# Reshaping an antibody Fv against a DUF192 protein

A glutamate on a loop of the target offered the starting antibody both its backbone and its side chain, with CDR-L1, CDR-L2 and CDR-L3 all converging on it. The target was a DUF192 domain-containing protein from Alphaproteobacteria, possibly just one domain of it, and the binder was an Fv. Every structure and every effect on binding described here was computed, and none was measured.

Target sequence: MALLIALMLPLEARALAVRQLEIETKTGPRHFTVEIADTDATRAYGLMQRTELPADRGMLFDFIEPQPVAFWMKDTLIPLDMLFIDKRGLILRIHKQAVPESETPIPSGFPVRAVLEIGGGQSDRQGIAVGDRVRDPIFPAP

Starting design: VH: QVQLQQSGAELVRPGTSVKISCKASGYTFTNYYMGWVKQRPGHGLEWIGDIYPKNGKANYNEKFKGKATLTADTSSSTAYMQLSSLTSEDSAVYFCATRIGRADYWGQGTTLTVSS VL: DIQMTQSSSSFSVSLGDRTTITCKASEDILDSLAWFQQKPGNAPRLLISGATTLQTGVPSRFSGSGSGKDYTLSITSLQTEDVATYYCQQRFIRPPTFGGGTKLEIK

Predicted starting complex, target first:
């Protein structure tokens, strides 16, 4: 049965869709190439075991329906910035420089449609701030 | 002035164990992974594992599980790698290395010779 | 584990020439690729990270390119100090793995 193979094949968690998204900042657009985590399994695994995340790369955690979430850095080996994004694509909170391997939950505090994880320090380097808008197909057009 | 200073060369007999040290200075030791790399002549570079000194959690290449044990002493800012049940296959140069921001810092290497 | 393949183990090149060293990953590593230079008796030296980002203090004659599974290190205007062995490394996911190395020699 295909179910038995799927239960034994964590490799599907590694074959994520990849697309470009844009963040509108006060000083112009910023472009990222992101992996999409849109299932319970892919969101739970996230960026675990990654040893590098290049400056223009990230992972977009799509929760499908807006909901409060909490993130952690368990088994996550690189520092990350976490951008908490509502259903309109508006960044409501940025948690900067999340500490590798920390199991302390980082709550969204609000219902979010998505979280974007990028390399630690990249939000500052790219001039990304709370109130900036993320453009991606999961958010409505302006 | 980040520096990684490794312990000196070792000449040991098969079946014994050895412990190689890597003393860190010039940065906050507990905030960065310390990695270990093996290099045999003609065999290139192999990542052995790494350790996060703040919590002591070590991660290993499967090939080296049971062979290598990584520890860290935060009070002395020193990482250690113990190699057990030594064979001639363990004769190599071993490096410690850390990544800080976009830069790598490597120890000078420790030559291990396992001789019967 | 992700296997990294450098198809040439050595090149003989002339001073002043342009040369390229290739590296192929067994799966997409999303530009998480580093290049190292190593001279005999020394530790590896990081030249390039993120496939294209040149490290501070590395001469501009070095450059990196590629994406997906296929990556290239280019050296323009080869100099005597560039004689070394070059390794690629994927930094995408544990265990980070190295290519087998490519040794540059002077003709």
């Amino acid at each position: 049965m295909a179910l038995l193979i799927a239960l034994m094949l964590p490799l599907e968690a590694r074959a994520l869709a990849v697309r470009q998204l844009e963040i509108e900042t006060k000083t112009g657009p910023r472009h990222f190439t992101v992996e999409i985590a849109d299932t319970d399994a892919t969101r739970a695994y996230g960026l675990m075991q990654r040893t590098e995340l290049p400056a223009d790369r990230g992972m977009l955690f799509d929760f499908i329906e807006p909901q409060p979430v909490a993130f952690w850095m368990k088994d996550t080996l690189i520092p990350l910035d976490m951008l908490f994004i509502d259903k309109r694509g508006l960044i409501l909170r940025i948690h900067k420089q999340a500490v590798p391997e920390s199991e302390t939950p980082i709550p969204s505090g609000f219902p979010v449609r998505a979280v974007l994880e990028i390399g630690g320090g990249q939000s500052d380097r790219q001039g990304i701030a709370v109130g900036d808008r993320v453009r991606d197909p999961i958010f409505p057009a302006p | 002035q980040v520096q990684l200073q490794q312990s000196g060369a070792e000449l040991v007999r098969p079946g014994t164990s050895v412990k190689i040290s890597c003393k860190a200075s010039g940065y906050t030791f507990t905030n960065y992974y310390m990695g270990w790399v093996k290099q045999r002549p003609g065999h290139g570079l192999e990542w052995i594992g790494d350790i996060y000194p703040k919590n002591g959690k070590a991660n290993y290449n499967e090939k080296f599980k049971g062979k290598a044990t990584l520890t860290a002493d935060t009070s002395s800012s020193t990482a250690y790698m113990q190699l057990s049940s030594l064979t001639s296959e363990d004769s190599a140069v071993y490096f410690c290395a850390t990544r800080i921001g976009r830069a790598d810092y490597w120890g000078q290497g420790t030559t291990l010779t396992v001789s019967s | 584990d992700i296997q990294m393949t450098q198809s040439s183990s050595s090149f003989s090149v002339s001073l002043g020439d342009r040369t390229t060293i290739t590296c192929k990953a067994s799966e997409d590593i999303l530009d998480s690729l580093a290049w190292f230079q190593q001279k005999p008796g020394n530790a590896p030296r990081l030249l390039i990270s993120g496939a294209t980002t040149l490290q501070t203090g590395v001469p501009s004659r070095f450059s990196g390119s590629g994406s997906g599974k296929d990556y290239t290190l280019s050296i323009t205007s080869l100099q005597t100090e560039d004689v070394a062995t070059y390794y690629c490394q994927q930094r995408f996911i544990r265990p980070p793995t190295f290519g087998g190395g490519t040794k540059l020699e002077i003709k």

Numbering runs sequentially along each chain, without an antibody scheme. Binder residues are marked VH or VL, and unmarked contact partners belong to the target.

That glutamate, Glu52, belonged to a stretch beginning at Gln49, along which CDR-L3 made backbone hydrogen bonds. Nearby, CDR-L1 met the strand residues Glu35 and Arg57, where VL Asp31 formed a salt bridge with the arginine. VH covered the loop residues Asp75, Leu77 and Glu101. A script chose the substitutions, and each mutant was built from, and compared with, the best design so far.

## Aspartate in place of VL Ser49, methionine in place of VL Phe92

VL Ser49, a framework residue, only grazed Glu52, whereas VL Phe92 lay against Arg50 and shared a backbone hydrogen bond with Thr51. With aspartate and methionine in their places, predicted affinity was lower, and the starting design was kept. The mutant could not be placed reliably on the target. An acid near Glu52 or the loss of the ring could have been responsible.

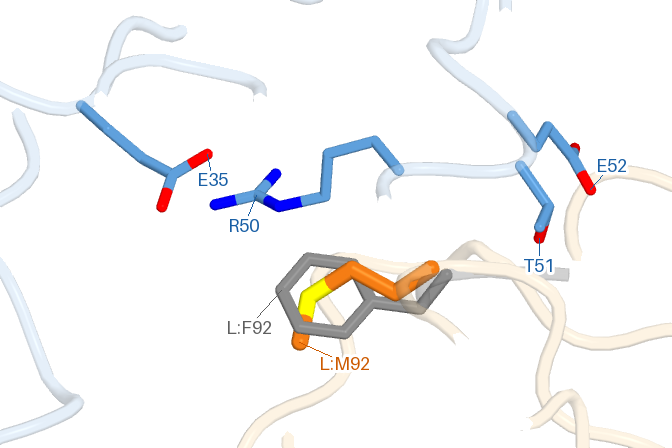
Methionine in place of VL Phe92 near Arg50 and Thr51, with the old side chain gray, the new one orange and target residues blue, as in all the close-ups. These views use one predicted model apiece and draw its polar contacts as dashes; the discussion ignores those that don't recur across predictions.

## Serine in place of VH Arg99, tyrosine in place of VL Leu30

VH Arg99 reached from CDR-H3 to hydrogen-bond with the Thr51 backbone, and VL Leu30 rested on Glu35. Substituting serine and tyrosine, respectively, gave lower predicted affinity, so neither was retained. No dependable binding geometry emerged. Serine was probably too short to replace the arginine's bond, but its effect could not be separated from the tyrosine's.

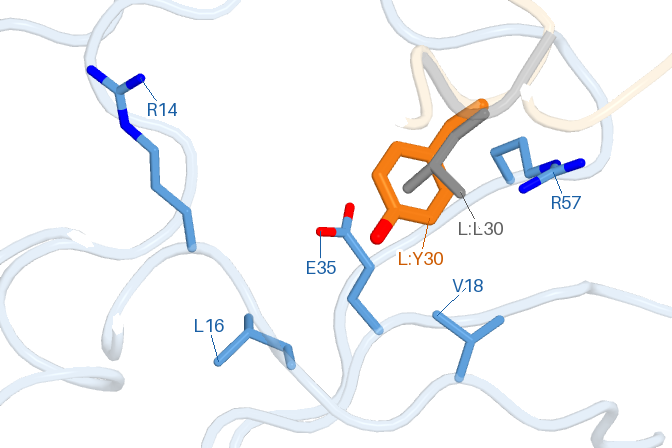
Tyrosine in place of VL Leu30 near Glu35 and Arg57, with the mutant superimposed on the earlier design's pose.

## Histidine in place of VL Ile93

VL Ile93 in CDR-L3 leaned on Gln49. With histidine there, predicted affinity was higher, and this mutant became the best design so far. The histidine still lay against Gln49 and added a hydrogen bond to Tyr45, on a target helix, although the bond between the VL Phe92 and Thr51 backbones disappeared. An imidazole can both pack and hydrogen-bond, which likely suited this polar patch better than a plain hydrocarbon.

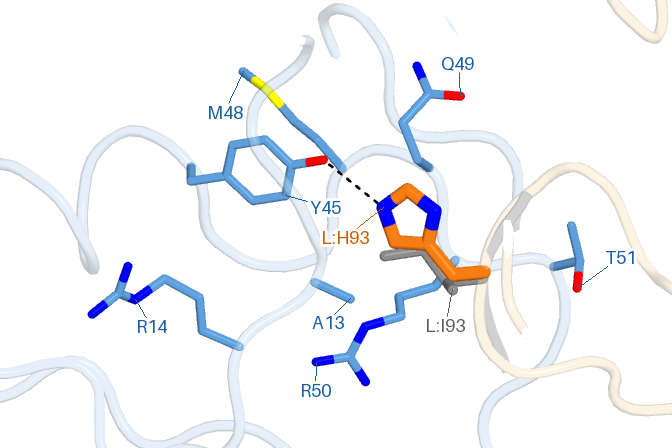
Histidine in place of VL Ile93, with Tyr45 and Gln49 among the surrounding target residues.

## Glutamate in place of VL Ser32

VL Ser32 in CDR-L1 now made only glancing contact with Glu52 and Pro54. Predicted affinity was much lower with glutamate in its place, and the serine stayed. The mutant's position was uncertain, but a longer, negative side chain beside Glu52 would plausibly bring both crowding and repulsion.

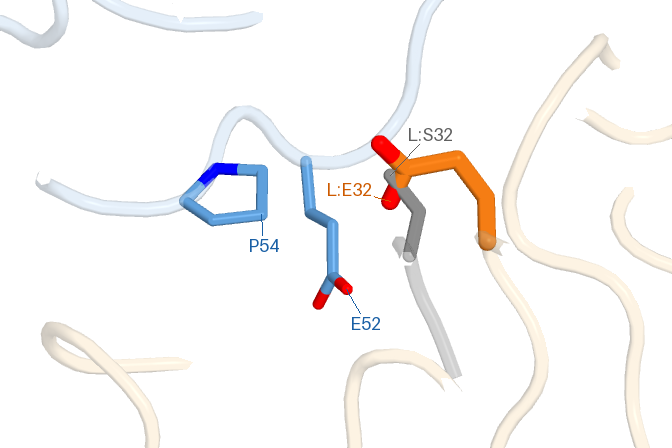
Glutamate in place of VL Ser32, beside Glu52 and Pro54.

## Glutamine in place of VL Phe92

The ring of VL Phe92 still lay on Arg50 when glutamine was substituted for it. This alone made predicted affinity far lower, and the mutant was dropped. No convincing complex was obtained. An aromatic ring gives an arginine a broad, flat surface to rest on, which a flexible amide presumably could not supply.

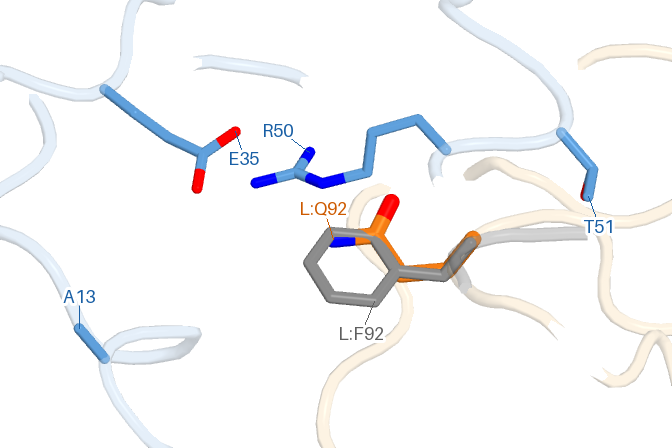
Glutamine in place of VL Phe92, near Glu35, Arg50 and Thr51.

## Aspartate in place of VL Leu30

Aspartate replaced VL Leu30, the CDR-L1 residue sitting against Glu35. The result was a much lower predicted affinity, so leucine remained. Without a trustworthy pose the cause had to be inferred: the substitution removed nonpolar surface and also put one carboxylate next to another.

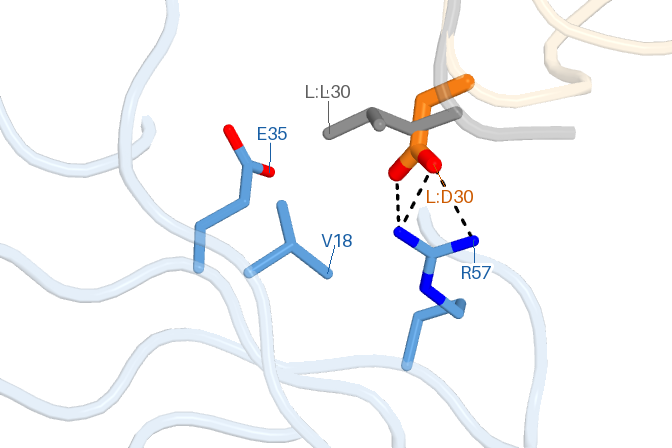
Aspartate in place of VL Leu30, near Val18, Glu35 and Arg57.

## Isoleucine in place of VL Leu33, asparagine in place of VL Phe92

VL Leu33 scarcely reached Glu52, while VL Phe92 covered Arg50. The mutant with isoleucine and asparagine at these positions had far lower predicted affinity and was discarded. It found no well-defined place on the target. Losing the ring would fit the glutamine result, although the isoleucine may have contributed.

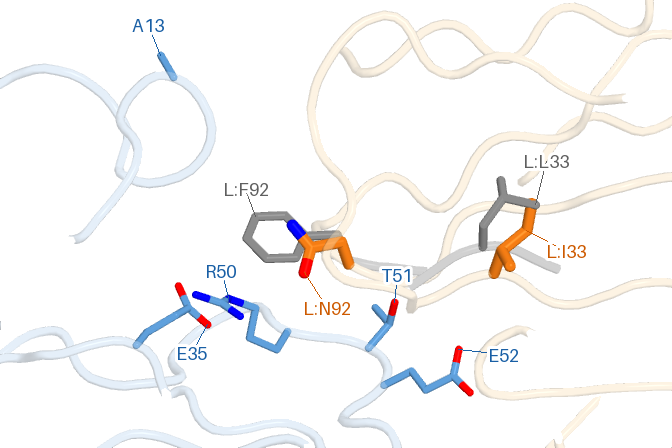
Asparagine in place of VL Phe92 and isoleucine in place of VL Leu33, with Arg50, Thr51 and Glu52.

## Proline in place of VL Leu30, asparagine in place of VL Gly50

VL Leu30 touched Glu35, and VL Gly50 in CDR-L2 brushed Glu52 and Pro54. Once they became proline and asparagine, predicted affinity was much lower, and the best design so far stood. The pose was too uncertain to read. Proline restricts the backbone and asparagine needs room that glycine does not, so either might have disturbed the fit.

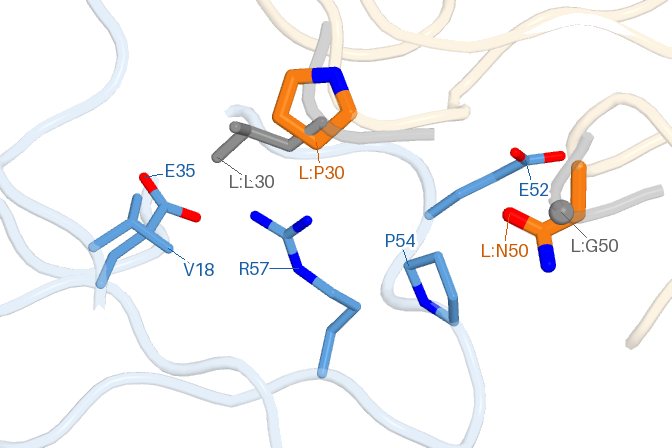
Proline in place of VL Leu30 and asparagine in place of VL Gly50, near Glu35, Glu52 and Pro54.

## Methionine in place of VL Glu27, tyrosine in place of VL Arg91

VL Glu27 had no consistent partner. VL Arg91 lay along Glu52 and used its backbone to hydrogen-bond with both Thr51 and Glu52. Methionine and tyrosine, respectively, left predicted affinity far lower, and both were set aside. No reliable complex was modelled. I suspected the loss of a positive side chain beside Glu52, though this mutant did not isolate it.

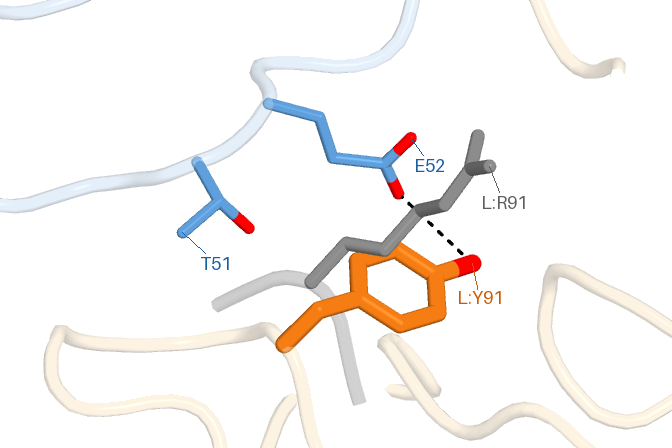
Tyrosine in place of VL Arg91, beside Thr51 and Glu52.

## Phenylalanine in place of VH Tyr33, glutamate in place of VH Gly101

VH Tyr33 in CDR-H1 lay against Leu77 and the target's Glu101, hydrogen-bonding to the latter, while VH Gly101 in CDR-H3 made no lasting contact. Phenylalanine and glutamate went in together. Predicted affinity was higher, and both were carried forward alongside VL His93.

The phenylalanine preserved the packing but gave up the hydrogen bond, and the new glutamate had no steady partner at this stage. The contacts therefore did not explain the gain, and neither substitution could be given the credit.

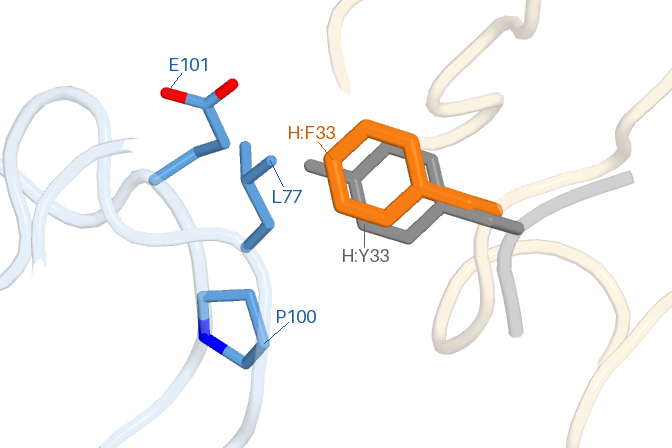
Phenylalanine in place of VH Tyr33, with the target's Leu77, Pro100 and Glu101.

## Tyrosine in place of VL Leu30

Tyrosine was now tried alone in place of VL Leu30, whose partner was still Glu35. Predicted affinity came out much lower, and leucine was kept. Yet the ring lay on both Glu35 and Val18, and VL Arg91 gained packing against Thr51. These added contacts did not account for the loss, though the position may be particular about side-chain shape.

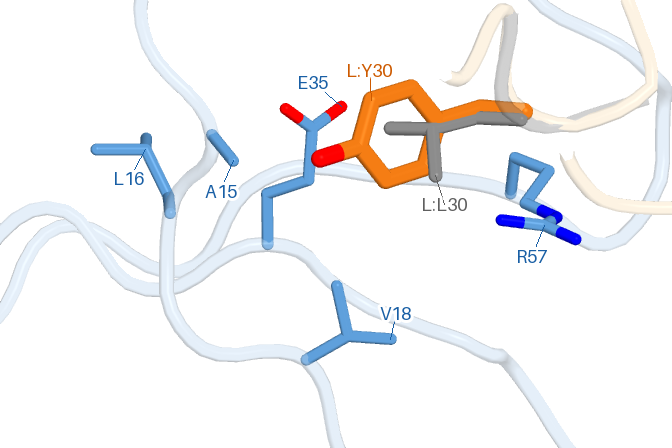
Tyrosine in place of VL Leu30, near Val18, Glu35 and Arg57.

## Lysine in place of VL Arg94

VL Arg94 in CDR-L3 paired its backbone with that of Gln49 and rested on Leu77. Lysine conserved its charge. Predicted affinity was far lower, and the arginine stayed.

The lysine kept those contacts and also packed on Gln49, but VH rearranged. VH Phe33 and VH Tyr52 lost their packing on the target's Glu101, and VH Lys57 lost its salt bridge to Asp75. New contacts, from VH Phe33 to Pro100 and from VH Lys57 and VH Asn59 to Glu101, apparently did not compensate. Arginine's flat guanidinium may have helped to set the position of the neighbouring VH loops.

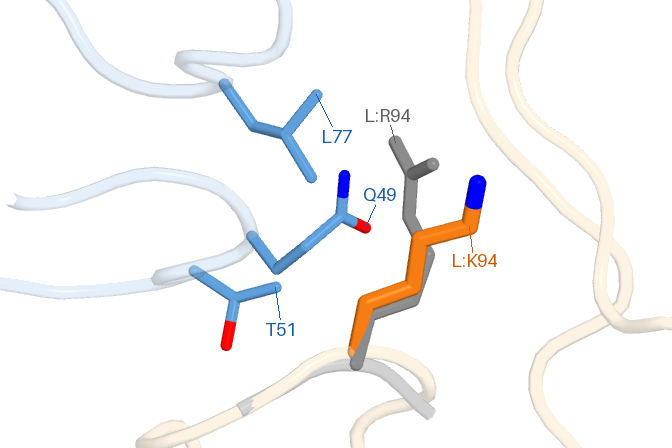
Lysine in place of VL Arg94, with Gln49, Thr51 and Leu77.

## Threonine in place of VH Tyr52

VH Tyr52 in CDR-H2 lay across the target's Pro100 and Glu101. Threonine in its place yielded higher predicted affinity, making this the best design so far.

The smaller residue kept both contacts. Around it, VH Tyr32 now met Pro79, VH Lys54 met Val99 and VH Asn55 met Glu101, while VH Phe33 lost touch with that glutamate. Removing the bulky ring probably let CDR-H1 and CDR-H2 settle more closely onto the target loops.

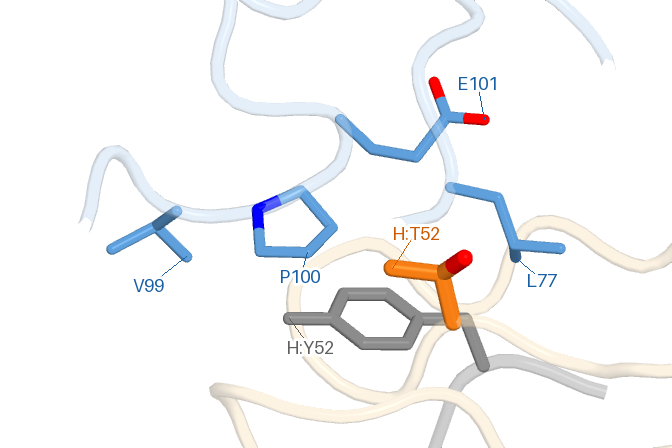
Threonine in place of VH Tyr52, with the target's Val99, Pro100 and Glu101.

## Arginine in place of VH Asn59, histidine in place of VL Leu30

VH Asn59 sat at the fringe of Gln49, and VL Leu30 remained on Glu35. With arginine and histidine substituted, predicted affinity was lower, so neither was adopted.

The arginine formed salt bridges with the target's Asp75 and Glu101, and VH Phe33 picked up Ile78. However, the histidine only skimmed Val18, Glu35 and Arg57, VH Arg99 lost a hydrogen bond to Thr51, and VL Arg94 no longer packed on Gln49. Those losses may have outweighed the new charge pairs.

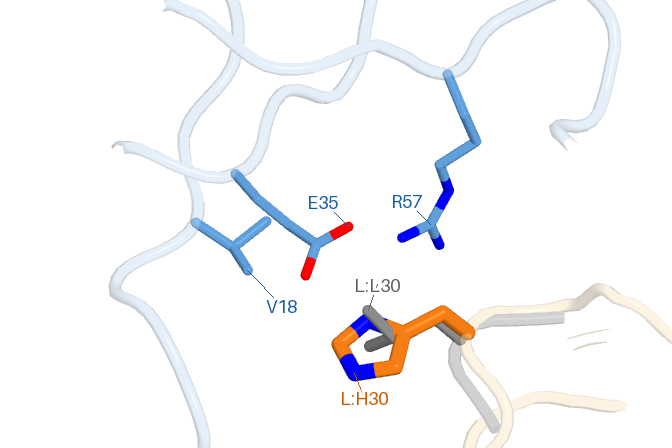
Histidine in place of VL Leu30, near Val18, Glu35 and Arg57.

## Histidine in place of VL Leu30, asparagine in place of VL Arg91

Histidine again replaced VL Leu30 at Glu35, and asparagine replaced VL Arg91, which by now had a salt bridge to Glu52 on top of its packing and backbone bonds. Far lower predicted affinity followed, and the mutant was rejected. Its placement was unresolved. A short, neutral asparagine could not have kept the salt bridge, but the histidine may have shared the blame.

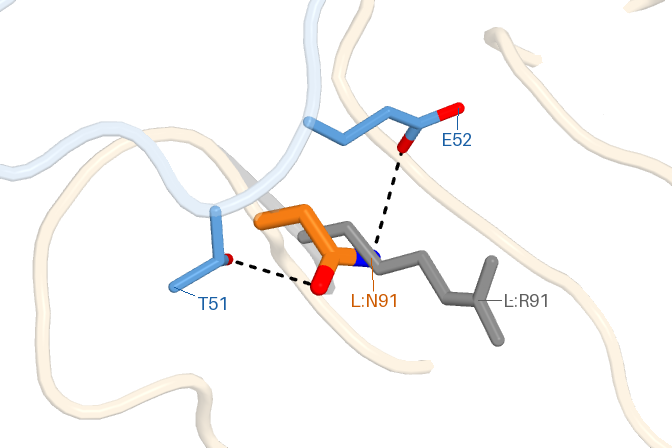
Asparagine in place of VL Arg91, beside Thr51 and Glu52.

## Arginine in place of VL Leu30, phenylalanine in place of VL Gly50

Arginine took the place of VL Leu30 against Glu35, and phenylalanine that of VL Gly50, which lightly touched Glu52 and Pro54. Predicted affinity was lower, leaving the best design so far unchanged.

The arginine formed a salt bridge with Glu35, packed on Ala15 and hydrogen-bonded to the backbones of Arg14 and Leu16. The phenylalanine lay on Pro54 and Arg57. Elsewhere, VL Glu27 paired with Arg14 and VL Ser32 bonded to Glu52, while VH Asn55 traded packing on the target's Glu101 for a bond to the Pro100 backbone. VH Glu101 lost a hydrogen bond to Gln97, and VH Arg102 was relieved of a like-charge approach to Arg125. These mostly favorable-looking changes did not explain the outcome.

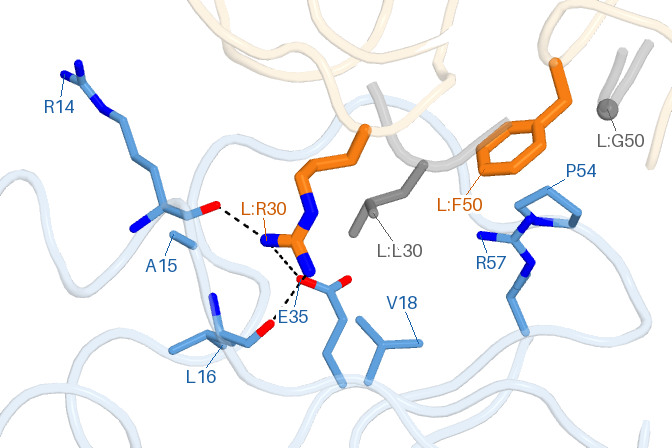
Arginine in place of VL Leu30 and phenylalanine in place of VL Gly50, with Arg14, Glu35, Pro54 and Arg57.

## The resulting design and what the target wants

The overall best design carried VL His93, VH Phe33, VH Glu101 and VH Thr52. Its predicted affinity was much higher than that of the starting design, and its modelled interface was moderately confident. In this complex VH Glu101 had acquired partners, hydrogen-bonding to Gln97 and forming a salt bridge with Arg125.

Final design: VH: QVQLQQSGAELVRPGTSVKISCKASGYTFTNYFMGWVKQRPGHGLEWIGDITPKNGKANYNEKFKGKATLTADTSSSTAYMQLSSLTSEDSAVYFCATRIERADYWGQGTTLTVSS VL: DIQMTQSSSSFSVSLGDRTTITCKASEDILDSLAWFQQKPGNAPRLLISGATTLQTGVPSRFSGSGSGKDYTLSITSLQTEDVATYYCQQRFHRPPTFGGGTKLEIK

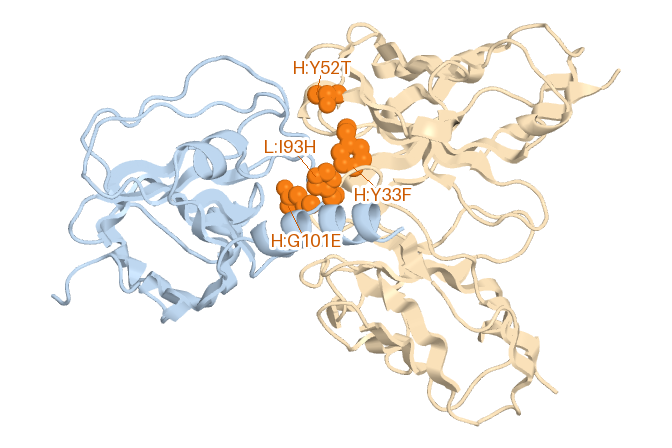
The whole final complex, with the target pale blue, the binder pale orange and the side chains that differ from the start as orange spheres.

The predictions favored a CDR-L3 that followed the target's Gln49 to Glu52 stretch, with an aromatic ring at VL 92 for Arg50, histidine at VL 93 for Tyr45, and arginine rather than lysine at VL 94 for Gln49 and Leu77. Arginines at VL 91 and VH 99 also held this loop, although they were only replaced alongside other substitutions. At Glu35, no mutant lacking VL Leu30 matched the design it came from.

On the VH side, the predictions favored compact threonine at position 52 against Pro100 and Glu101, and the pairing of phenylalanine at 33 with glutamate at 101. The salt bridges from VH Lys57 to the target's Asp75 and Glu101, and from VL Asp31 to Arg57, were present at both start and finish but never tested directly.

The changes to avoid, by these predictions, were acids at VL 30 or VL 32 beside the target's glutamates, tyrosine at VL 30, and loss of the ring at VL 92. Extra contacts were a poor guide on their own, since several mutants gained them and still had lower predicted affinity.